Biochemist: A methionine near the target's C-terminus offers a long, greasy side chain to our 75-residue minibinder. The target is a nuclear transport factor 2 family protein.

Target sequence: MQMSVEENKQVVRDYFSASAVGDLARLDQLIADDATRWMIPSTPFSGVANKAEMMAAFEAVSGASDEPFGNEVEHITAEDNRVSVTATSYLKLRSGKVYANQYHFLFFVENGKITSIKEYFDTAHFNEIFTPEEMAKLG

Starting binder: MPRFPEVSKEEVVEVAEAGKGSMQMVYIFIQIQGIERILSNKDMDKDSPLGKRLEKLLDRLIDRLEEMMEAYRNQ

Structure prediction before any mutation:
């Protein structure tokens, strides 16, 4: 089933909404079973993850805070089955440290499901905040 | 409860902080914790496709973590 650009944008908006409240069941519905996520090099999470790895990492990072992991979407642009998003991320860790990053996401959407995600962000900031000690406090 | 690694969080952190092991051990352990939290959720259907894939991933990650720790101990 071919989706419109606006329908593809909505799938992506729903992804961010579900992520913001930790709705794993909804994320499971939005992400294709064979989906992949690529993350820009130079962090421990970098490279290609399958759906299960994606969900595991999301849950692990969300456990670093009493608040949901939040991405604030700035712009959404779409063409064909591609949806491009700029966003800011914010997470206050239980230690009091603040992770505040700038992201670009490129989503590929097929038949109402996300089949691929590419994530680009400041890896130096990520590594400065998510040290081994901070990562041990996740979960 | 699903399988638990025989390697503790404290051991993983100690190795990573000593600079003698891969930082990857910490992140693998964190993924294990994330999966354990998902599979322990009362609303999670462990027999669903996602549940089954998470259990397989958990087994692989625990095996990998224990392999990495054994390699570290033999250095």
């Amino acid at each position: 089933m071919q989706m419109s650009v606006e329908e593809n944008k909505q799938v992506v908006r729903d992804y961010f909404s579900a992520s913001a409240v930790g709705d794993l069941a909804r994320l499971d519905q939005l992400i294709a079973d064979d989906a992949t996520r690529w993350m820009i090099p130079s962090t421990p999470f970098s490279g290609v993850a399958n759906k299960a790895e994606m969900m595991a990492a999301f849950e692990a990072v969300s456990g670093a805070s009493d608040e949901p992991f939040g991405n604030e979407v700035e712009h959404i642009t779409a063409e064909d089955n591609r949806v491009s998003v700029t966003a800011t991320s914010y997470l206050k860790l239980r230690s009091g440290k603040v992770y505040a990053n700038q992201y670009h996401f490129l989503f590929f959407v097929e038949n109402g499901k996300i089949t691929s995600i590419k994530e680009y962000f400041d890896t130096a900031h990520f590594n400065e905040i998510f040290t081994p000690e901070e990562m041990a406090k996740l979960g | 409860m699903p399988r638990f690694p025989e390697v503790s969080k404290e051991e993983v952190v100690e190795v990573a902080e000593a600079g003698k092991g891969s930082m990857q051990m910490v992140y693998i352990f964190i993924q294990i914790q994330g999966i354990e939290r998902i599979l322990s959720n009362k609303d999670m259907d462990k027999d669903s496709p996602l549940g089954k894939r998470l259990e397989k991933l958990l087994d692989r990650l625990i095996d990998r973590l224990e392999e990495m720790m054994e390699a570290y101990r033999n250095q």

Structural biologist: All structures and effects here come from comparing computed models, with nothing measured. Each mutant is built on the best binder so far, the template, and judged against it.

Biochemist: What does G to A at position 34, in binder helix 2, do?

Structural biologist: It is expected to enhance affinity greatly, and becomes the template. Glycine only grazes target A56, E59 and A60, whereas alanine rests against them. Its methyl probably fills a shallow hollow and may steady the helix.

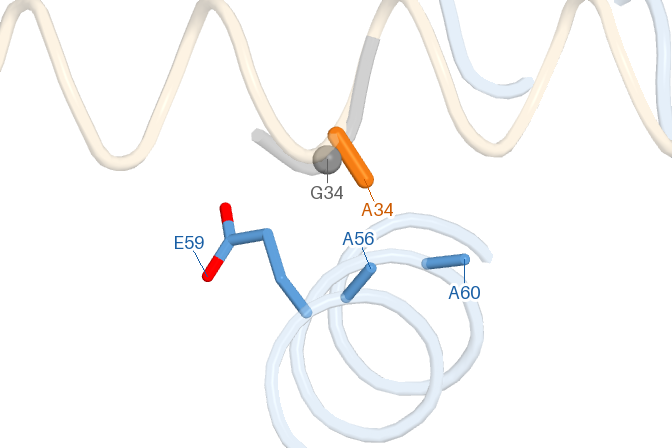
G to A at position 34, with old in gray, new in orange and target A56, E59 and A60 in blue. Here and below, any dashes link polar atoms that lie close in one sampled model; the description keeps to bonds found in a majority of the models.

Biochemist: And A to K at position 16, E to G at 17, I to M at 30 and L to F at 54?

Structural biologist: That set is expected to reduce affinity sharply. Binder M30 and F54 add contacts, but helix 1 loses A16's hold on target P132, and binder R37 stops packing against target E59. No single replacement can be blamed.

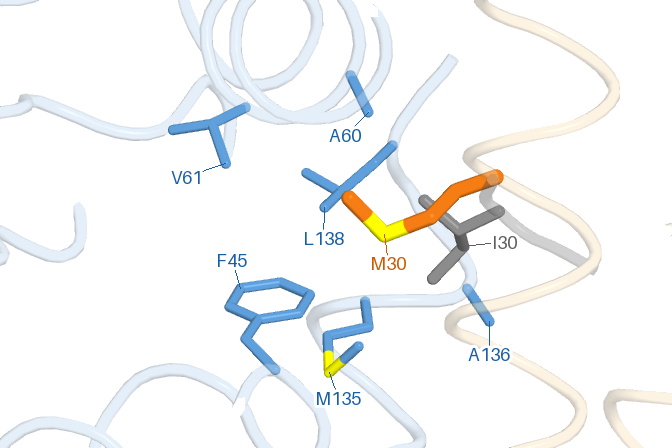
I to M at position 30, beside target A60, M135 and L138.

Biochemist: What about E to R at position 17, I to L at 30, I to V at 35 and L to K at 57?

Structural biologist: Expected affinity falls steeply. No reliable pose emerges, so the cause is unclear, though the template's I30, I35 and L57 all lay hydrophobic side chains against the target.

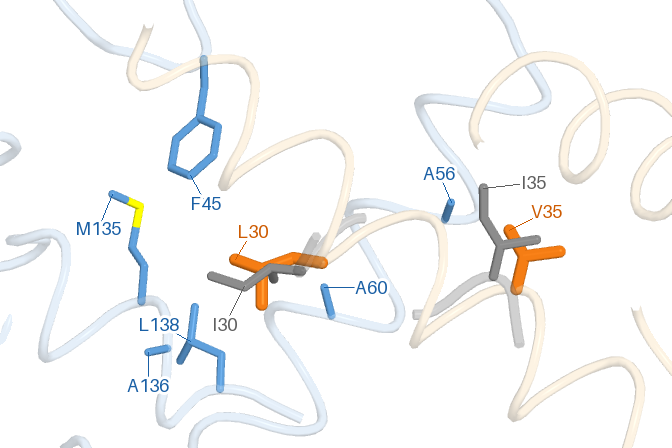
I to L at position 30 and I to V at 35, near target A56, M135 and L138.

Biochemist: And I to T at position 38?

Structural biologist: This alone is expected to reduce affinity greatly. Binder I38 lies against target L24 and E59, while the mutant cannot be placed with confidence. Threonine is probably too short and polar for that patch.

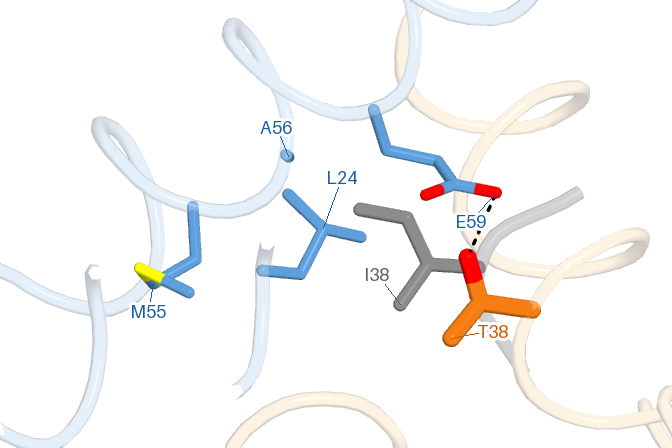
I to T at position 38, among target L24, M55 and E59.

Biochemist: How about Q to H at position 31, Q to R at 33, L to A at 54 and L to Y at 57?

Structural biologist: Much lower affinity is expected, and the docking is uncertain. Both of these leucines in binder helix 3 cover target A52 in the template, so shrinking one and enlarging the other may spoil that fit.

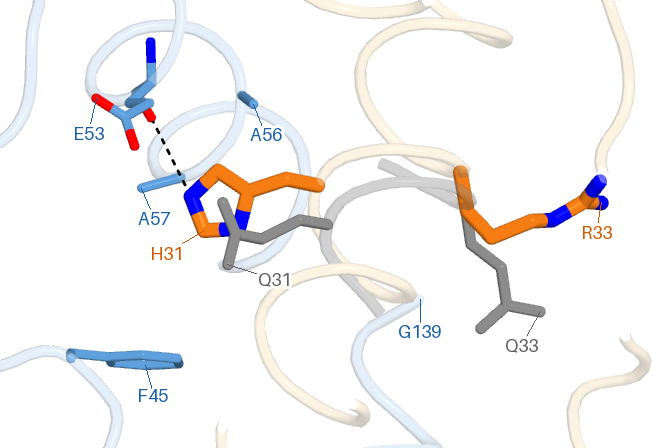
Q to H at position 31 and Q to R at 33, with target F45, A56 and G139.

Biochemist: What follows from Y to F at position 27 with I to M at 30?

Structural biologist: The pair is expected to enhance affinity and is carried forward. Binder F27 keeps target P44 and F45 and adds M135. Binder M30 keeps target M135 and L138 and reaches F45 and A60. Fuller nonpolar packing by helix 2 plausibly outweighs binder K9's lost hydrogen bond to target A136.

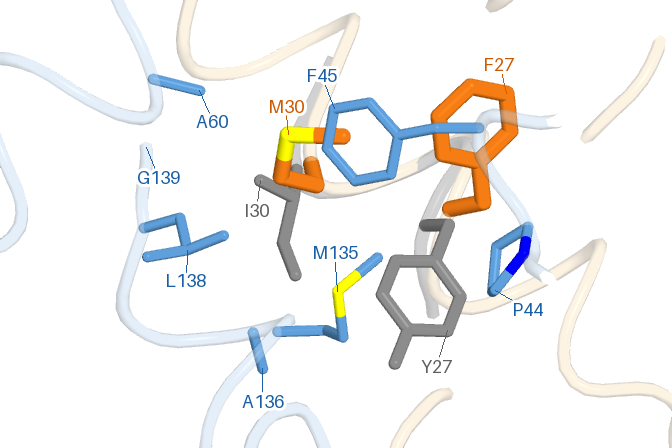
Y to F at position 27 and I to M at 30, beside target P44, F45 and M135.

Biochemist: And I to A at position 38, L to I at 50, L to R at 54 and L to M at 57?

Structural biologist: They are expected to reduce affinity substantially. Binder R54 forms a salt bridge with target E59, but binder A38 and I50 only skim the surface, giving up target L24 and D28. The new contacts apparently cannot repay the lost packing.

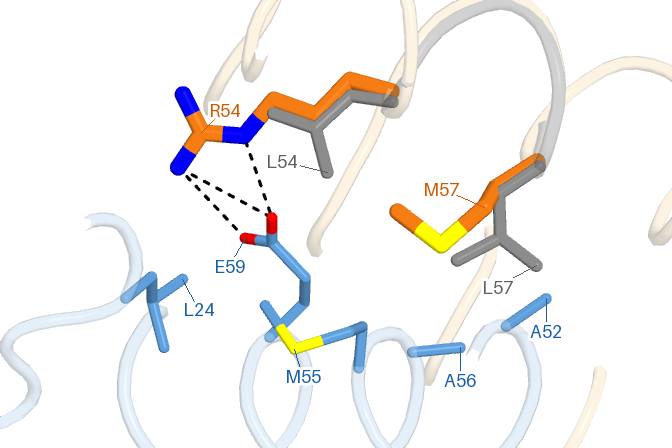
L to R at position 54 and L to M at 57, near target A52 and E59, with the template overlaid on the mutant's pose.

Biochemist: What of M to I at position 23, F to Y at 27, Q to A at 33 and L to Q at 50?

Structural biologist: Predicted affinity drops far, with no dependable pose to explain it. One possibility is that polar glutamine poorly replaces binder L50 against target M55.

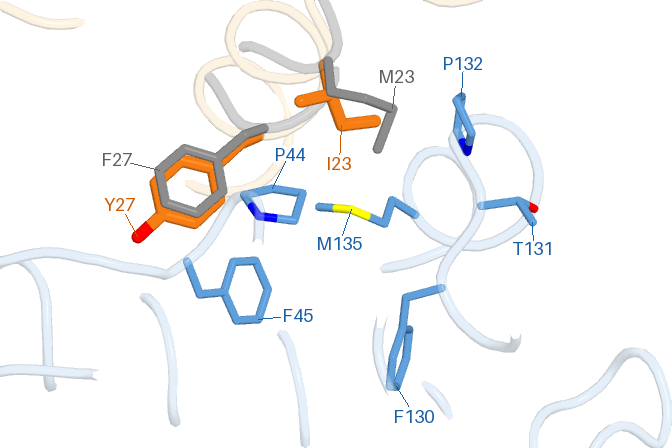
M to I at position 23 and F to Y at 27, by target P44, F45 and P132.

Biochemist: And M to D at position 23 alone?

Structural biologist: It is expected to reduce affinity severely. Binder M23, early in helix 2, nestles against target P44, P132 and M135; the mutant has no clear placement. In this template, a charge seems a poor trade for that nonpolar contact.

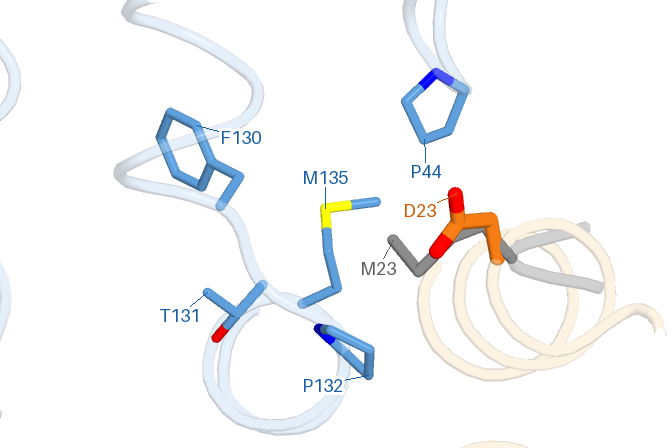
M to D at position 23, overlaid on the template's pose near target P44, P132 and M135.

Biochemist: How do M to F at position 30, Q to L at 33, I to L at 38 and L to H at 57 fare?

Structural biologist: A large reduction in affinity is expected, and the pose is too uncertain to show why. A rigid ring may not fit where the binder's flexible M30 lies among target F45, A60, M135 and L138.

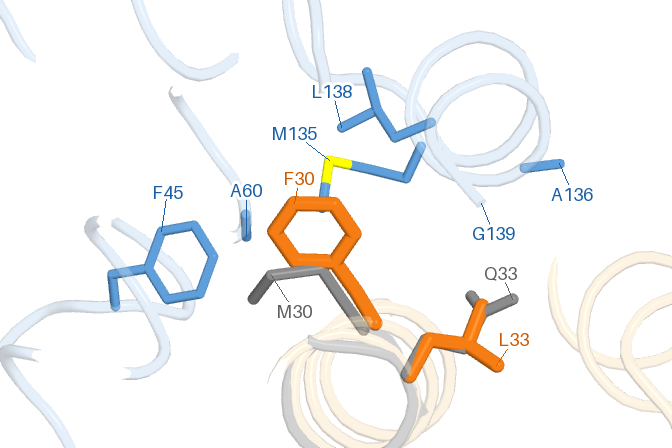
M to F at position 30 and Q to L at 33, near target F45, M135 and G139.

Biochemist: What about G to A at position 21, M to D at 23, Q to S at 33 and R to D at 53?

Structural biologist: Together they are expected to enhance affinity, giving a new template. Binder A21, in a loop, makes no lasting contact, D23 touches only lightly, and D53 forfeits the salt bridge to target D33. However, binder K9 and F29 join S33 on target G139, and binder E17 no longer crowds the like-charged target E133. A small shift may make D23 tolerable here, but no replacement can take individual credit.

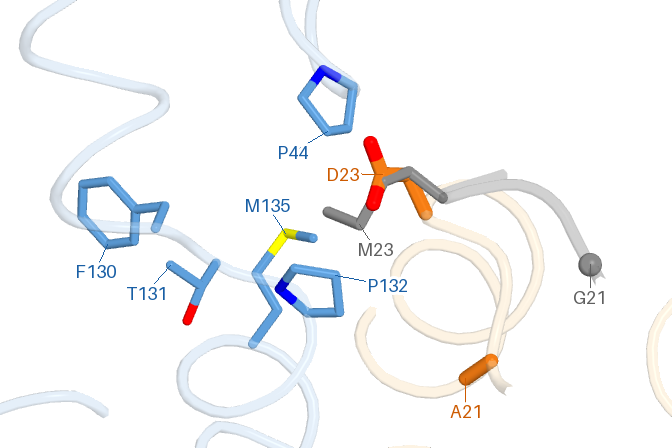
M to D at position 23 and G to A at 21, with target P44, P132 and M135.

Biochemist: And A to V at position 16, I to V at 38, L to W at 50 and L to Y at 54?

Structural biologist: This mutant is expected to reduce affinity greatly, and its placement is unreliable. Two bulky aromatics may crowd target A52, which both leucines touch in the template, while valine may fall short of target L24.

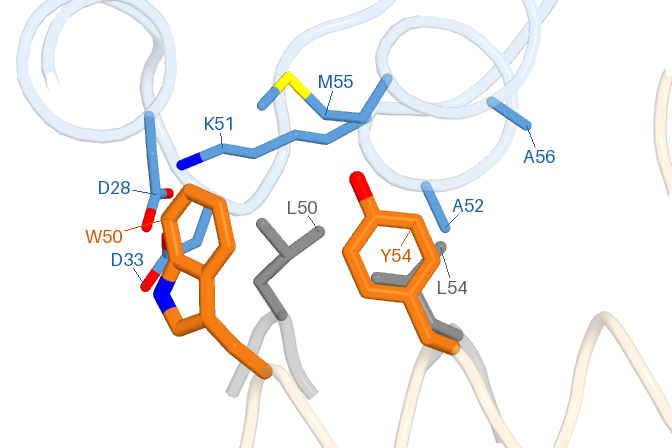
L to W at position 50 and L to Y at 54, overlaid on the template's pose near target D28, A52 and M55.

Biochemist: What happens with K to P at position 9, M to V at 30, P to I at 49 and L to E at 54?

Structural biologist: Expected affinity is sharply reduced. Binder P9 loses lysine's hydrogen bond to the backbone of target G139, and binder V30 no longer reaches target F45 or A60. Binder I49 gains target D28 and M55, but its neighbor L50 loses them, so it probably offers little compensation.

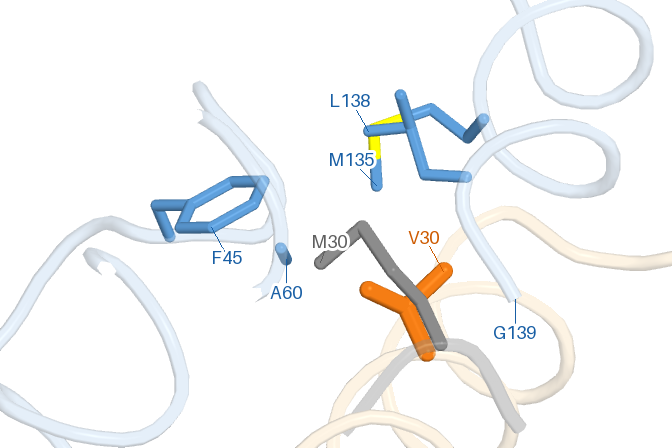
M to V at position 30, among target F45, A60, M135 and L138.

Biochemist: And E to D at position 17, D to R at 23, A to G at 34 and L to I at 50?

Structural biologist: Those are expected to reduce affinity. Binder D17 gains a salt bridge to target K137, binder R23 a hydrogen bond to target N127, and binder I50 a contact with target K51. Yet glycine again only brushes target A56, E59 and A60, and the missing methyl plausibly outweighs those gains.

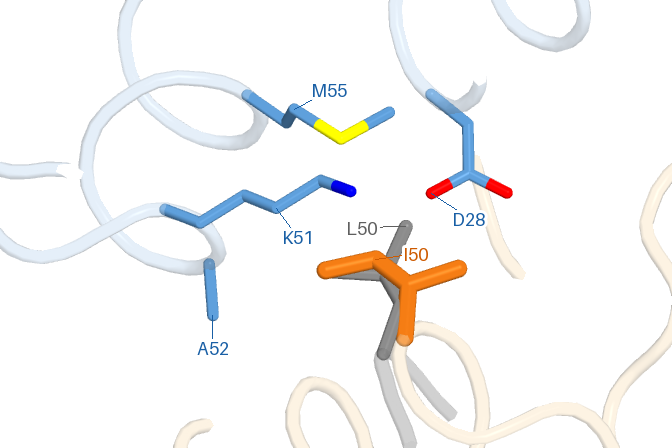
L to I at position 50, beside target D28, K51, A52 and M55.

Biochemist: How about A to E at position 34 with L to F at 50?

Structural biologist: A steep loss of affinity is predicted, without a trustworthy pose. Glutamate would probably overfill alanine's hollow and repel target E59, though the ring replacing binder L50 could also contribute.

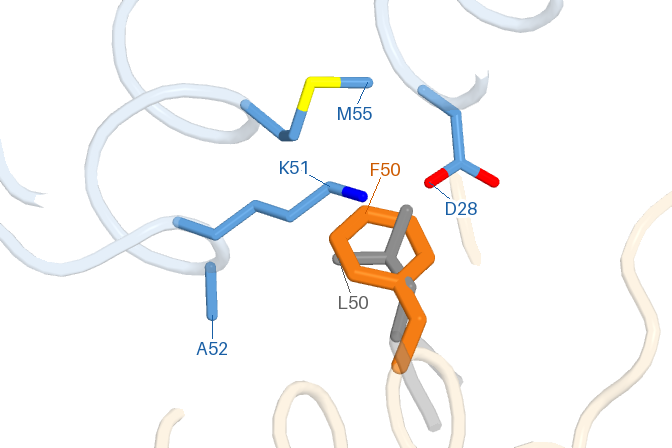
L to F at position 50, overlaid on the template's pose near target D28, A52 and M55.

Biochemist: And F to G at position 29, A to L at 34, R to M at 37 and L to E at 50?

Structural biologist: They are expected to reduce affinity severely, and no convincing arrangement emerges. Methionine cannot keep binder R37's salt bridge to target E59, leucine may be too large at 34, and glutamate at 50 could repel target D28.

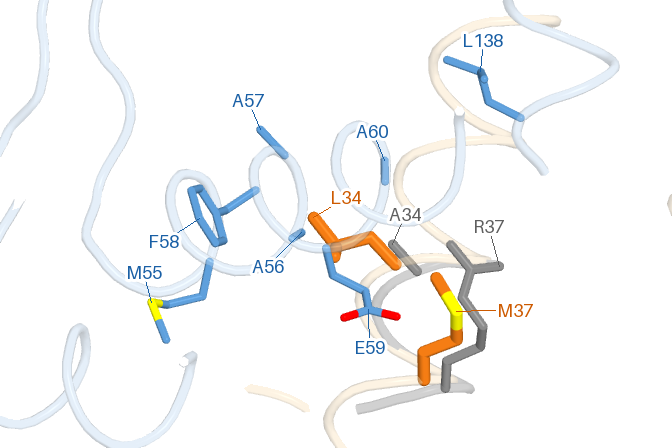
R to M at position 37 and A to L at 34, overlaid on the template's pose near target A56, E59 and A60.

Biochemist: What does A to D at position 71 do?

Structural biologist: Expected affinity is essentially unchanged, so the template stays. Neither side chain at this spot in binder helix 3 makes lasting contact with the target.

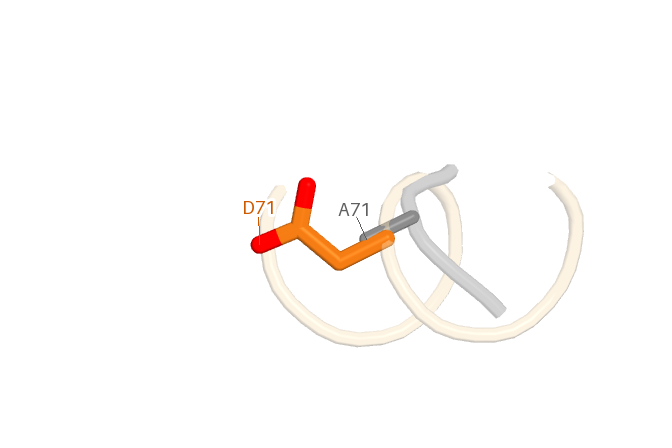
A to D at position 71, with no target residue close enough to draw.

Biochemist: Which binder comes out best overall?

Structural biologist: The current template, whose predicted affinity is far above the starting binder's. It carries A21, D23, F27, M30, S33, A34 and D53, and its modelled interface is confident.

Final binder: MPRFPEVSKEEVVEVAEAGKASDQMVFIFMQISAIERILSNKDMDKDSPLGKDLEKLLDRLIDRLEEMMEAYRNQ

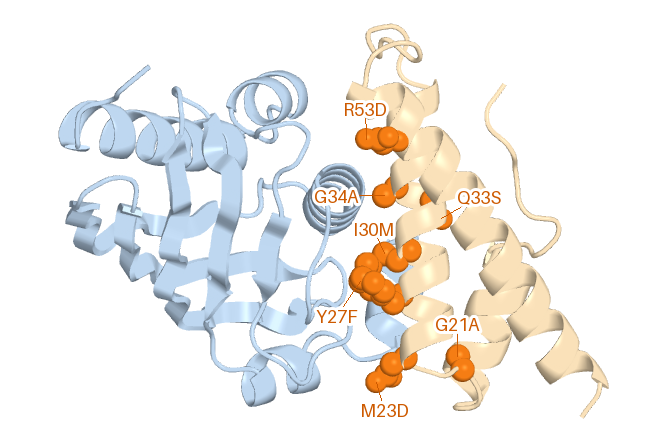
The final complex, with the target pale blue, the binder pale orange and side chains that differ from the start as orange spheres.

Biochemist: So what does this target want from a binder?

Structural biologist: The predictions favor a closely fitted, largely nonpolar face on binder helix 2. The clearest evidence supports a small alanine at 34, against target A56, E59 and A60, and isoleucine at 38, against target L24 and M55. Aromatic F27 and flexible M30 are favored as a pair, covering target P44, F45 and M135 between them. The best models also keep binder R37 paired with target E59, and leucines at binder positions 50, 54 and 57 around target A52.

They disfavor a short, polar side chain at 38, and aspartate at 23 without its accompanying replacements. Less certainly, since these changes come in groups, they argue against glycine or large residues at 34, bulky or charged substitutes for the helix 3 leucines, and trading snug packing for new salt bridges.